# Designing a minibinder against ribonuclease VapC

The target is the bacterial ribonuclease VapC.

Target sequence: MSWLLDTNVLSEPHQRTPNRKVMDWLDAQPEAEMFVCAITLGELQSGAARLPEGPKRRRLLNWLNNDLRQRFAGRILPVDERVSLAWGNLLAANWRQPLPTVDSLIAATALAHGLTLATRNTQDMARTGASLFNPWEE

Starting binder: MSAFEKKFKKFKKLKKELAKASSGDEADRIIRDFLKNNPLSHWQLVYLIQLLDDDDDDDDDDDDDGVDFKKVRKAARKSKTFRRLAKALQQ

Computed backbone of the complex, before any changes:
């Protein structure tokens, strides 16, 4: 099974007291089966860049740019034409009750590539039709 | 019990030992022995580095009771092993 990892899953190892099920799940998955949306890199960059200057900010930016991006080279999925068309279909299917933009782009990436979205926010993603997995609950 | 839960207890013990280290050589030995006895996955290594480089001055309410993050960070910074480990993740 191939996974699209959401921001909250990737952030968990950086928590002071990470959820044990999430850490075990991350360790159990073959790395080659894990993908990251380009949008999620932007969310991680924003989260780190908002921190005050200091060791934590530098550590998170270094991890993002010198570990995560290199490790997932070839498995970082862009918002390209394929994803954009899938996204347009999601917007059309939900025109009466619009989806949050970033979440819908991430879900469209999962749909376009046939991936299961690993996320804590399965309720927010329920209307997208994406296959969902919450490693905090299972 | 989850595999990470078992390792988490060992991480807490490591913090406690490092807070008590009296020298850089002692801190380095503590870290080397920990890594030898506790093989880490990539995600566990990411966790370890943030754990030992944490500069949060707020009280840590975990089972270590009163472990000072400043003492842990100061000890870890004196360790050649930890510095090399942290540098390896930065390329």

Every structure and every judgement of binding here comes from computation rather than measurement.

## Trial 1: S2E/Q91H

The S2E/Q91H variant is predicted to bind about as strongly as the baseline, the best design so far and here the starting binder. Both swaps lie in terminal loops. E2 gives up the serine's hydrogen bond to target D24, and H91 only grazes target N66, against which the glutamine rested. Neither original contact seems essential, and the baseline stands.

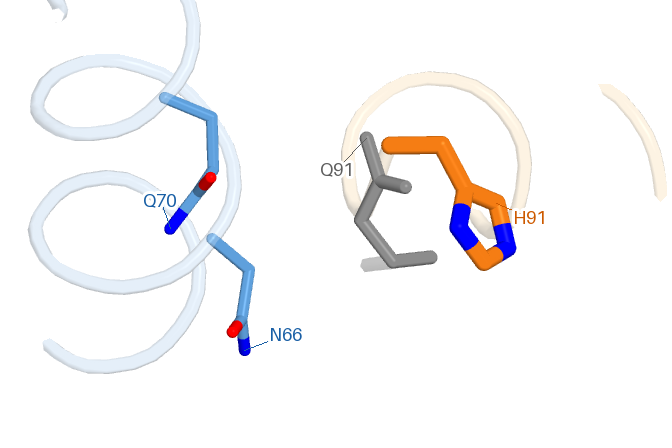
Q91H near target N66 and Q70, with the old side chain gray, the new one orange and target residues blue. Each close-up shows one of several predicted models, with close polar atoms joined by dashes; the discussion ignores those that don't recur across predictions.

## Trial 2: F8Y

With F8Y, the binder is expected to track the baseline closely. Both rings lie against target R20 from helix 1, and the added hydroxyl finds no partner. The swap is not kept.

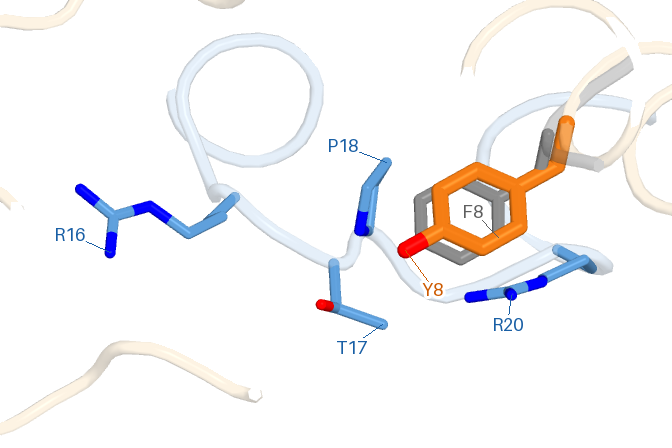
F8Y with target R16, T17, P18 and R20.

## Trial 3: D55L/L89Q

For D55L/L89Q, the prediction is no real change. Both are loop positions. L55 leans on target K56 and R59 instead of P55, while Q89 hydrogen-bonds to target D67, which the leucine only brushed. However, binder H42 loses its own hydrogen bond to D67, and binder D53 its backbone bond to R59. Gains and losses may cancel, and the baseline stays.

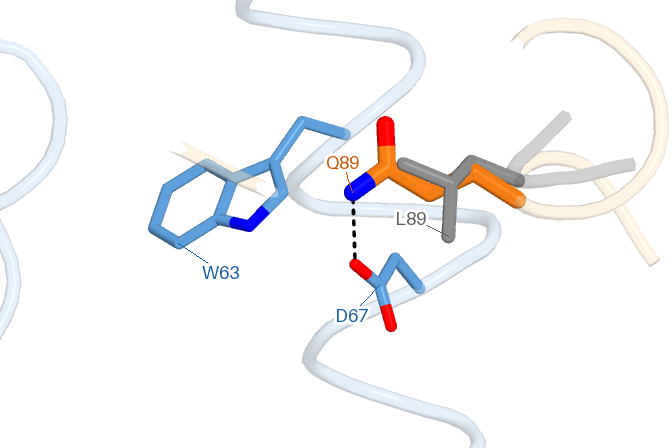
L89Q beside target W63 and D67.

## Trial 4: W43V/V46A

The W43V/V46A variant is predicted to bind far more weakly than the baseline and is discarded. In helix 3, W43 fills a hydrophobic patch formed by target L10, P13, L26 and F72, while V46 meets target W63. With both side chains shortened, the binder has no reliable modelled placement. Lost nonpolar burial is the likely cause, though the two swaps cannot be separated.

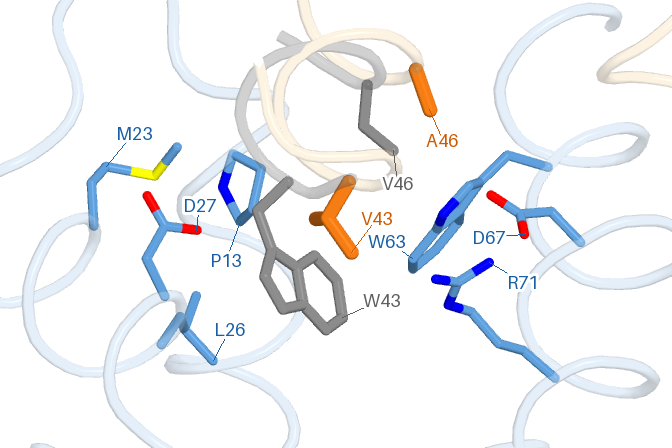
W43V/V46A laid onto the earlier design's pose, with target residues including P13, L26 and W63.

## Trial 5: F4M/Y47I

Carrying F4M/Y47I, the binder is expected to fall far short of the baseline. In helix 1, M4 keeps the phenylalanine's contacts with target R20, M23 and D24 but loses P18. In helix 3, I47 nestles against target P13, P18 and M23 but cannot make the tyrosine's hydrogen bond to the backbone of target R16. Binder W43 also loses touch with target F72. Either swap could be responsible, and neither is kept.

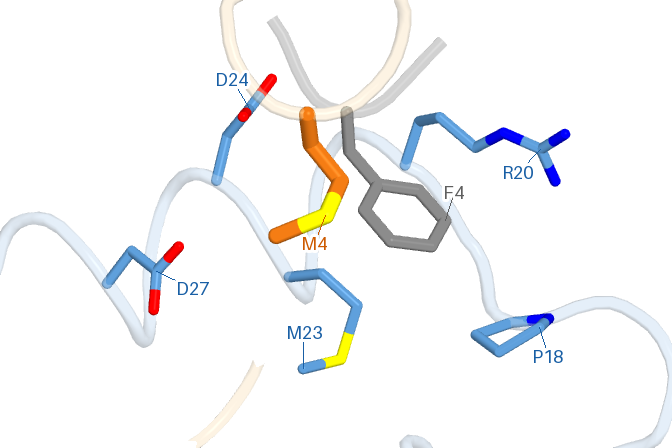
F4M with target P18, R20, M23, D24 and D27.

## Trial 6: Q50D/Q91L

The computed verdict on Q50D/Q91L is essentially no change. In helix 3, Q50 lies against target H14 and R59; the aspartate hydrogen-bonds to H14 and forms a salt bridge with R59. Terminal L91 trades contact with target N66 for a backbone hydrogen bond to Q70. The charge pair looks attractive, but exposed salt bridges often barely repay the cost of shedding water. The baseline remains.

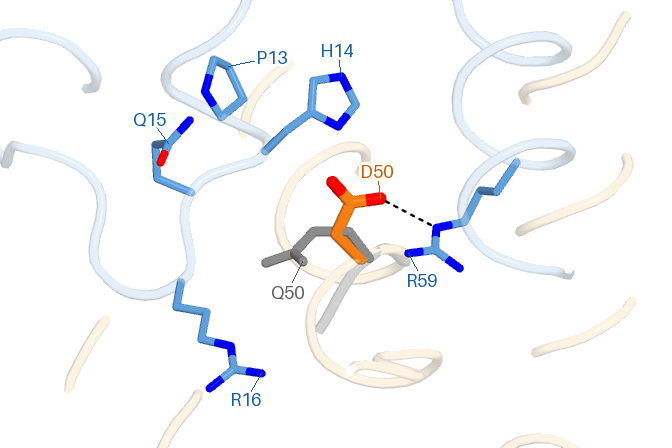
Q50D among target P13, H14, Q15, R16 and R59.

## Trial 7: D55A

The D55A variant is predicted to bind about as well as the baseline. This loop residue loses its contact with target P55, and nearby binder D53 loses its backbone hydrogen bond to target R59. That edge of the interface apparently contributes little. The swap is not carried forward.

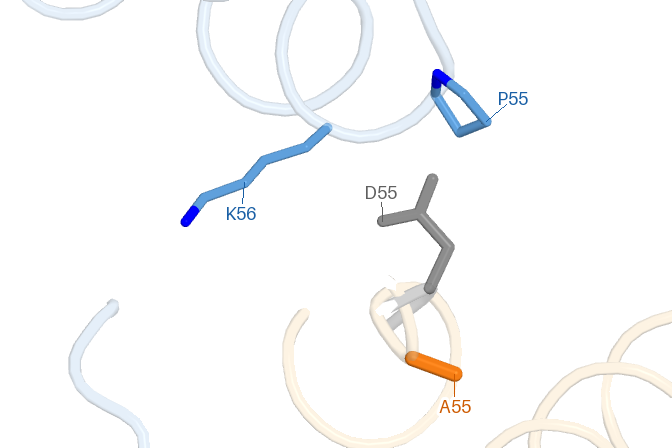
D55A near target P55 and K56.

## Trial 8: Y47D

With Y47D, the binder is expected to do far worse than the baseline, and the swap is dropped. The helix 3 tyrosine covers target P18 and hydrogen-bonds to the R16 backbone; with aspartate, no trustworthy complex emerges. A short, charged side chain probably cannot cover the proline and is poorly suited to facing backbone carbonyls. This single swap shows how sensitive position 47 is.

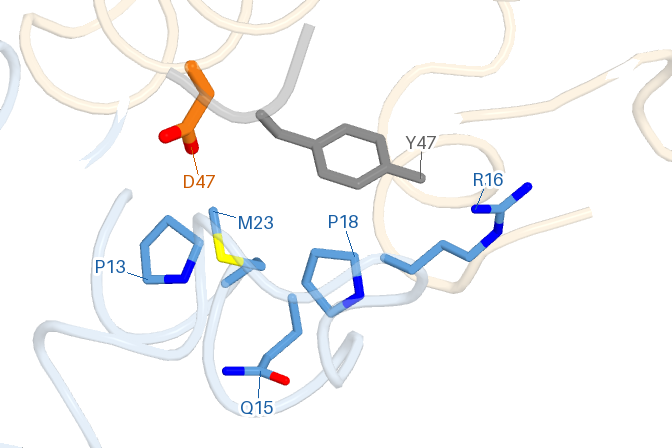
Y47D with target P13, Q15, R16, P18 and M23.

## Trial 9: Q50R/L89V

For Q50R/L89V, the prediction is a gain, and this variant becomes the baseline. From helix 3, R50 keeps the glutamine's contacts with target H14 and R59, extends along Q15 and R16, and hydrogen-bonds to the H14 backbone. Its reach and hydrogen-bond donors may outweigh the nearby positive charge of R59. Loop residue V89, like the leucine, only skims the target. The contacts point to R50, although neither swap is tested alone.

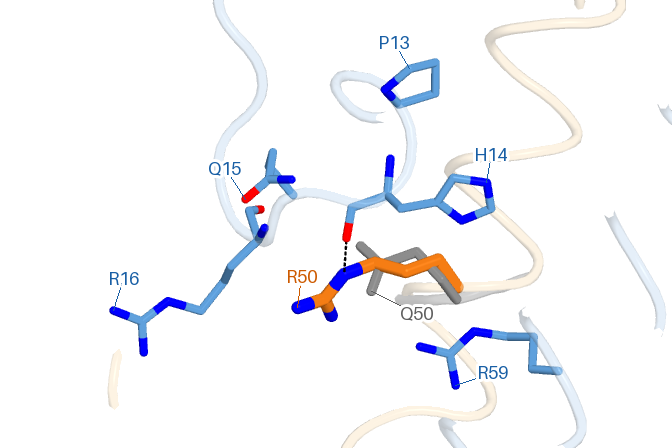
Q50R alongside target P13, H14, Q15, R16 and R59.

## Trial 10: Y47H

The Y47H variant is predicted to bind more strongly than the baseline and replaces it. Histidine keeps a ring against target P18 and also lies against R16. In place of the tyrosine's bond to the R16 backbone, it hydrogen-bonds to the backbone of target P13 and Q15. A compact polar ring seems to suit this spot, offering both a flat face and hydrogen bonding, a combination that isoleucine and aspartate lack.

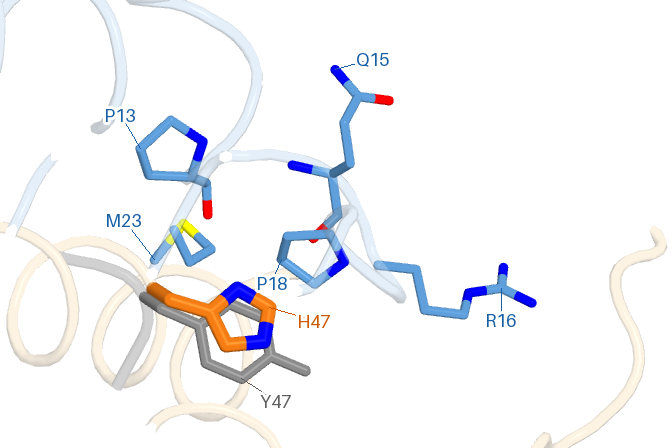
Y47H with target P13, Q15, R16, P18 and M23.

## Trial 11: F8Y

With F8Y added to the new baseline, predicted binding stays about level. Here F8 rests on target T17, and the tyrosine hydrogen-bonds to T17 and the R16 backbone. Binder D54 also gains a salt bridge with R16. The new polar contacts bring no evident benefit, perhaps because water serves these groups equally well. F8 stays.

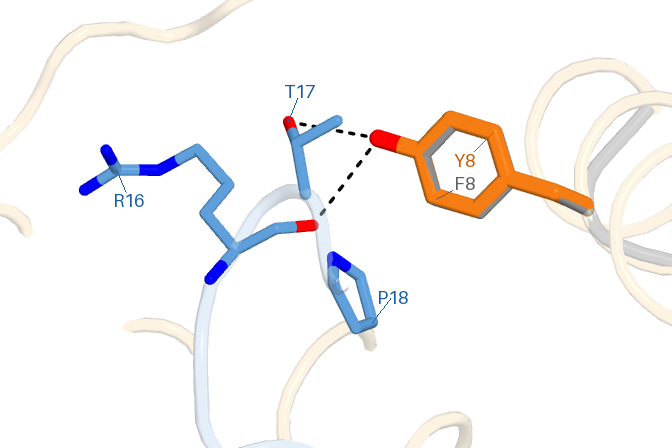
F8Y beside target R16, T17 and P18.

## Trial 12: R50E/D55Y

The computed verdict on R50E/D55Y is a loss, so the baseline holds. E50 forms a salt bridge with target R59 and still touches H14, but gives up the H14 backbone bond and the contacts with Q15 and R16. In the loop, Y55 leaves target P55 and scarcely reaches K56. Since position 55 has tolerated other swaps, losing the arginine is the likelier cause, though tyrosine may contribute.

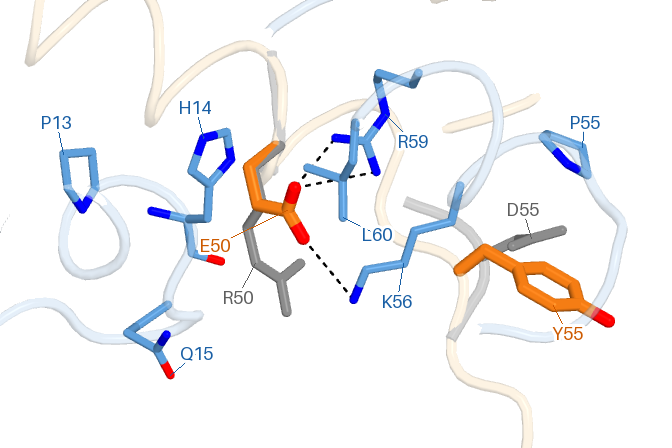
R50E/D55Y with target residues including H14, Q15, P55, K56 and R59.

## Trial 13: H42Y

The H42Y variant is predicted to match the baseline. In helix 3, the histidine lies against target R71 and hydrogen-bonds to it. Tyrosine keeps the packing but bonds to target W63 and D67 instead. This looks like an even exchange between polar rings, and H42 is retained.

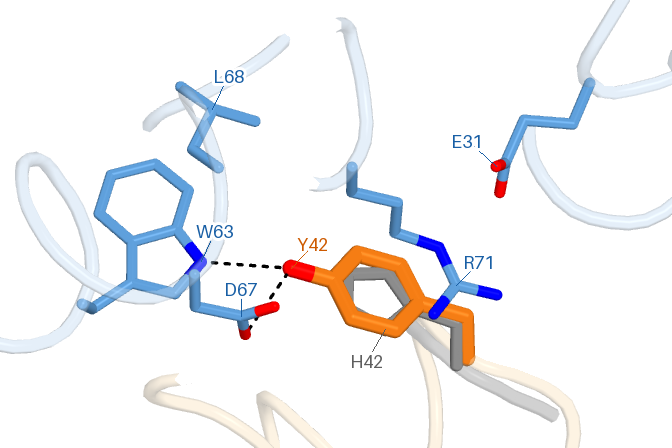
H42Y among target E31, W63, D67, L68 and R71.

## Trial 14: F4M/E5G

Carrying F4M/E5G, the binder is expected to underperform the baseline. M4 again loses target P18, while G5 gives up the glutamate's packing and salt bridge with target R20. Binder F8 shifts from target T17 to P18 and R20, evidently without making up the difference. Glycine may also loosen helix 1. The blame cannot be divided, and both swaps are dropped.

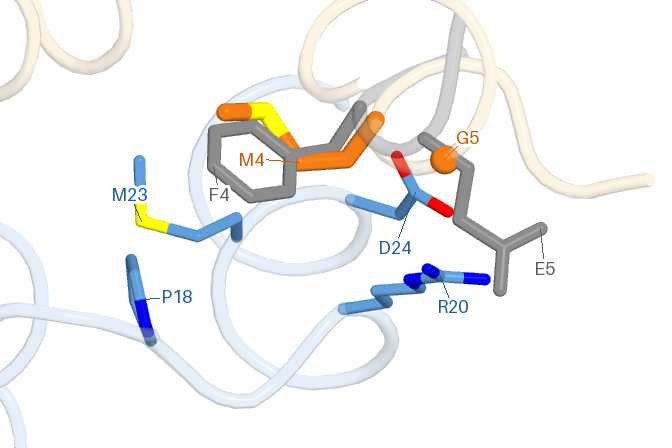
F4M/E5G with target P18, R20, M23 and D24.

## Trial 15: V46T/I49A

For V46T/I49A in helix 3, the prediction is a loss. V46 now sits against target P13, H14 and W63, whereas threonine, similar in shape but polar, keeps only P13. A49 loses the isoleucine's faint contact with target R59. Poorer nonpolar packing at position 46 is a plausible cause, but I49 may also support the binder's fold. The baseline is unchanged.

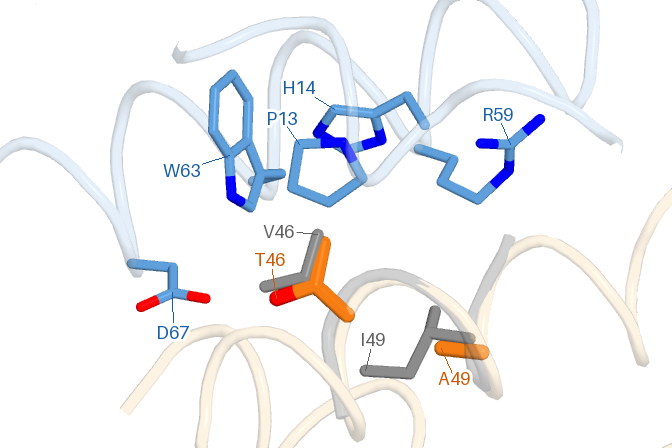
V46T/I49A near target P13, H14, R59, W63 and D67.

## Trial 16: E5V/L51M

The E5V/L51M variant is predicted to bind about as strongly as the baseline and is not adopted. In helix 1, V5 still rests on target R20, without the salt bridge. In helix 3, M51 loses the leucine's slight contact with target R16, and binder H47 also comes away from R16. The salt bridge therefore seems dispensable, which suggests that it alone does not explain the F4M/E5G result.

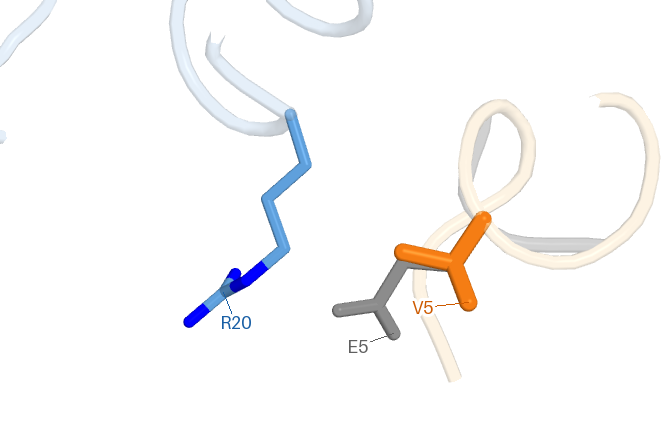
E5V beside target R20.

## The resulting design

The best design comes from trial 10 and carries Y47H/Q50R/L89V. It is predicted to bind far better than the starting binder, with a confidently modelled interface.

Final sequence: MSAFEKKFKKFKKLKKELAKASSGDEADRIIRDFLKNNPLSHWQLVHLIRLLDDDDDDDDDDDDDGVDFKKVRKAARKSKTFRRLAKAVQQ

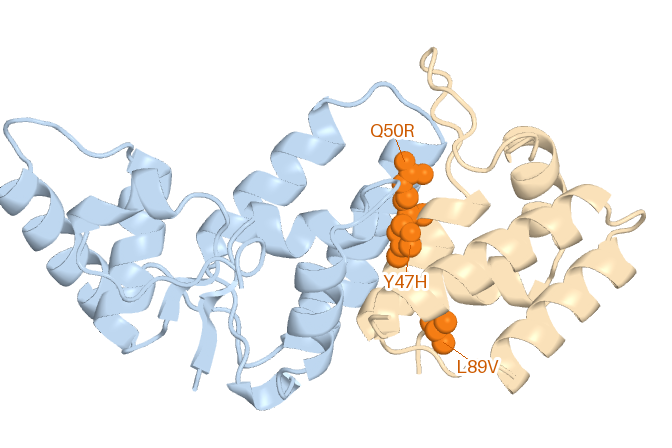
The final complex, with the target pale blue, the binder pale orange and the side chains that differ from the start as orange spheres.

## What this target wants from a binder

The predictions favor an interface centered on binder helix 3. Position 43 appears to need a large aromatic side chain for target L10, P13, L26 and F72, and position 46 a nonpolar one for P13, H14 and W63. The best-supported choice is histidine at 47, which covers target P18 and bonds to the neighboring backbone. At 50, long, donor-rich arginine is favored over acids that pair with target R59.

In helix 1, phenylalanine is the safer choice at 4, against target P18, R20 and M23, although its replacement is only tested in pairs. Position 5 accepts glutamate or valine, and positions 8 and 42 accept either ring tried. Positions 2, 55, 89 and 91 appear permissive.

The predictions argue against aspartate at 47 and against shrinking 43 and 46 together. Paired swaps also cast doubt on isoleucine at 47, threonine at 46, alanine at 49 and glycine at 5. Extra peripheral hydrogen bonds and salt bridges bring little predicted benefit; close packing and bonds to the backbone of target P13 through Q15 seem to matter more.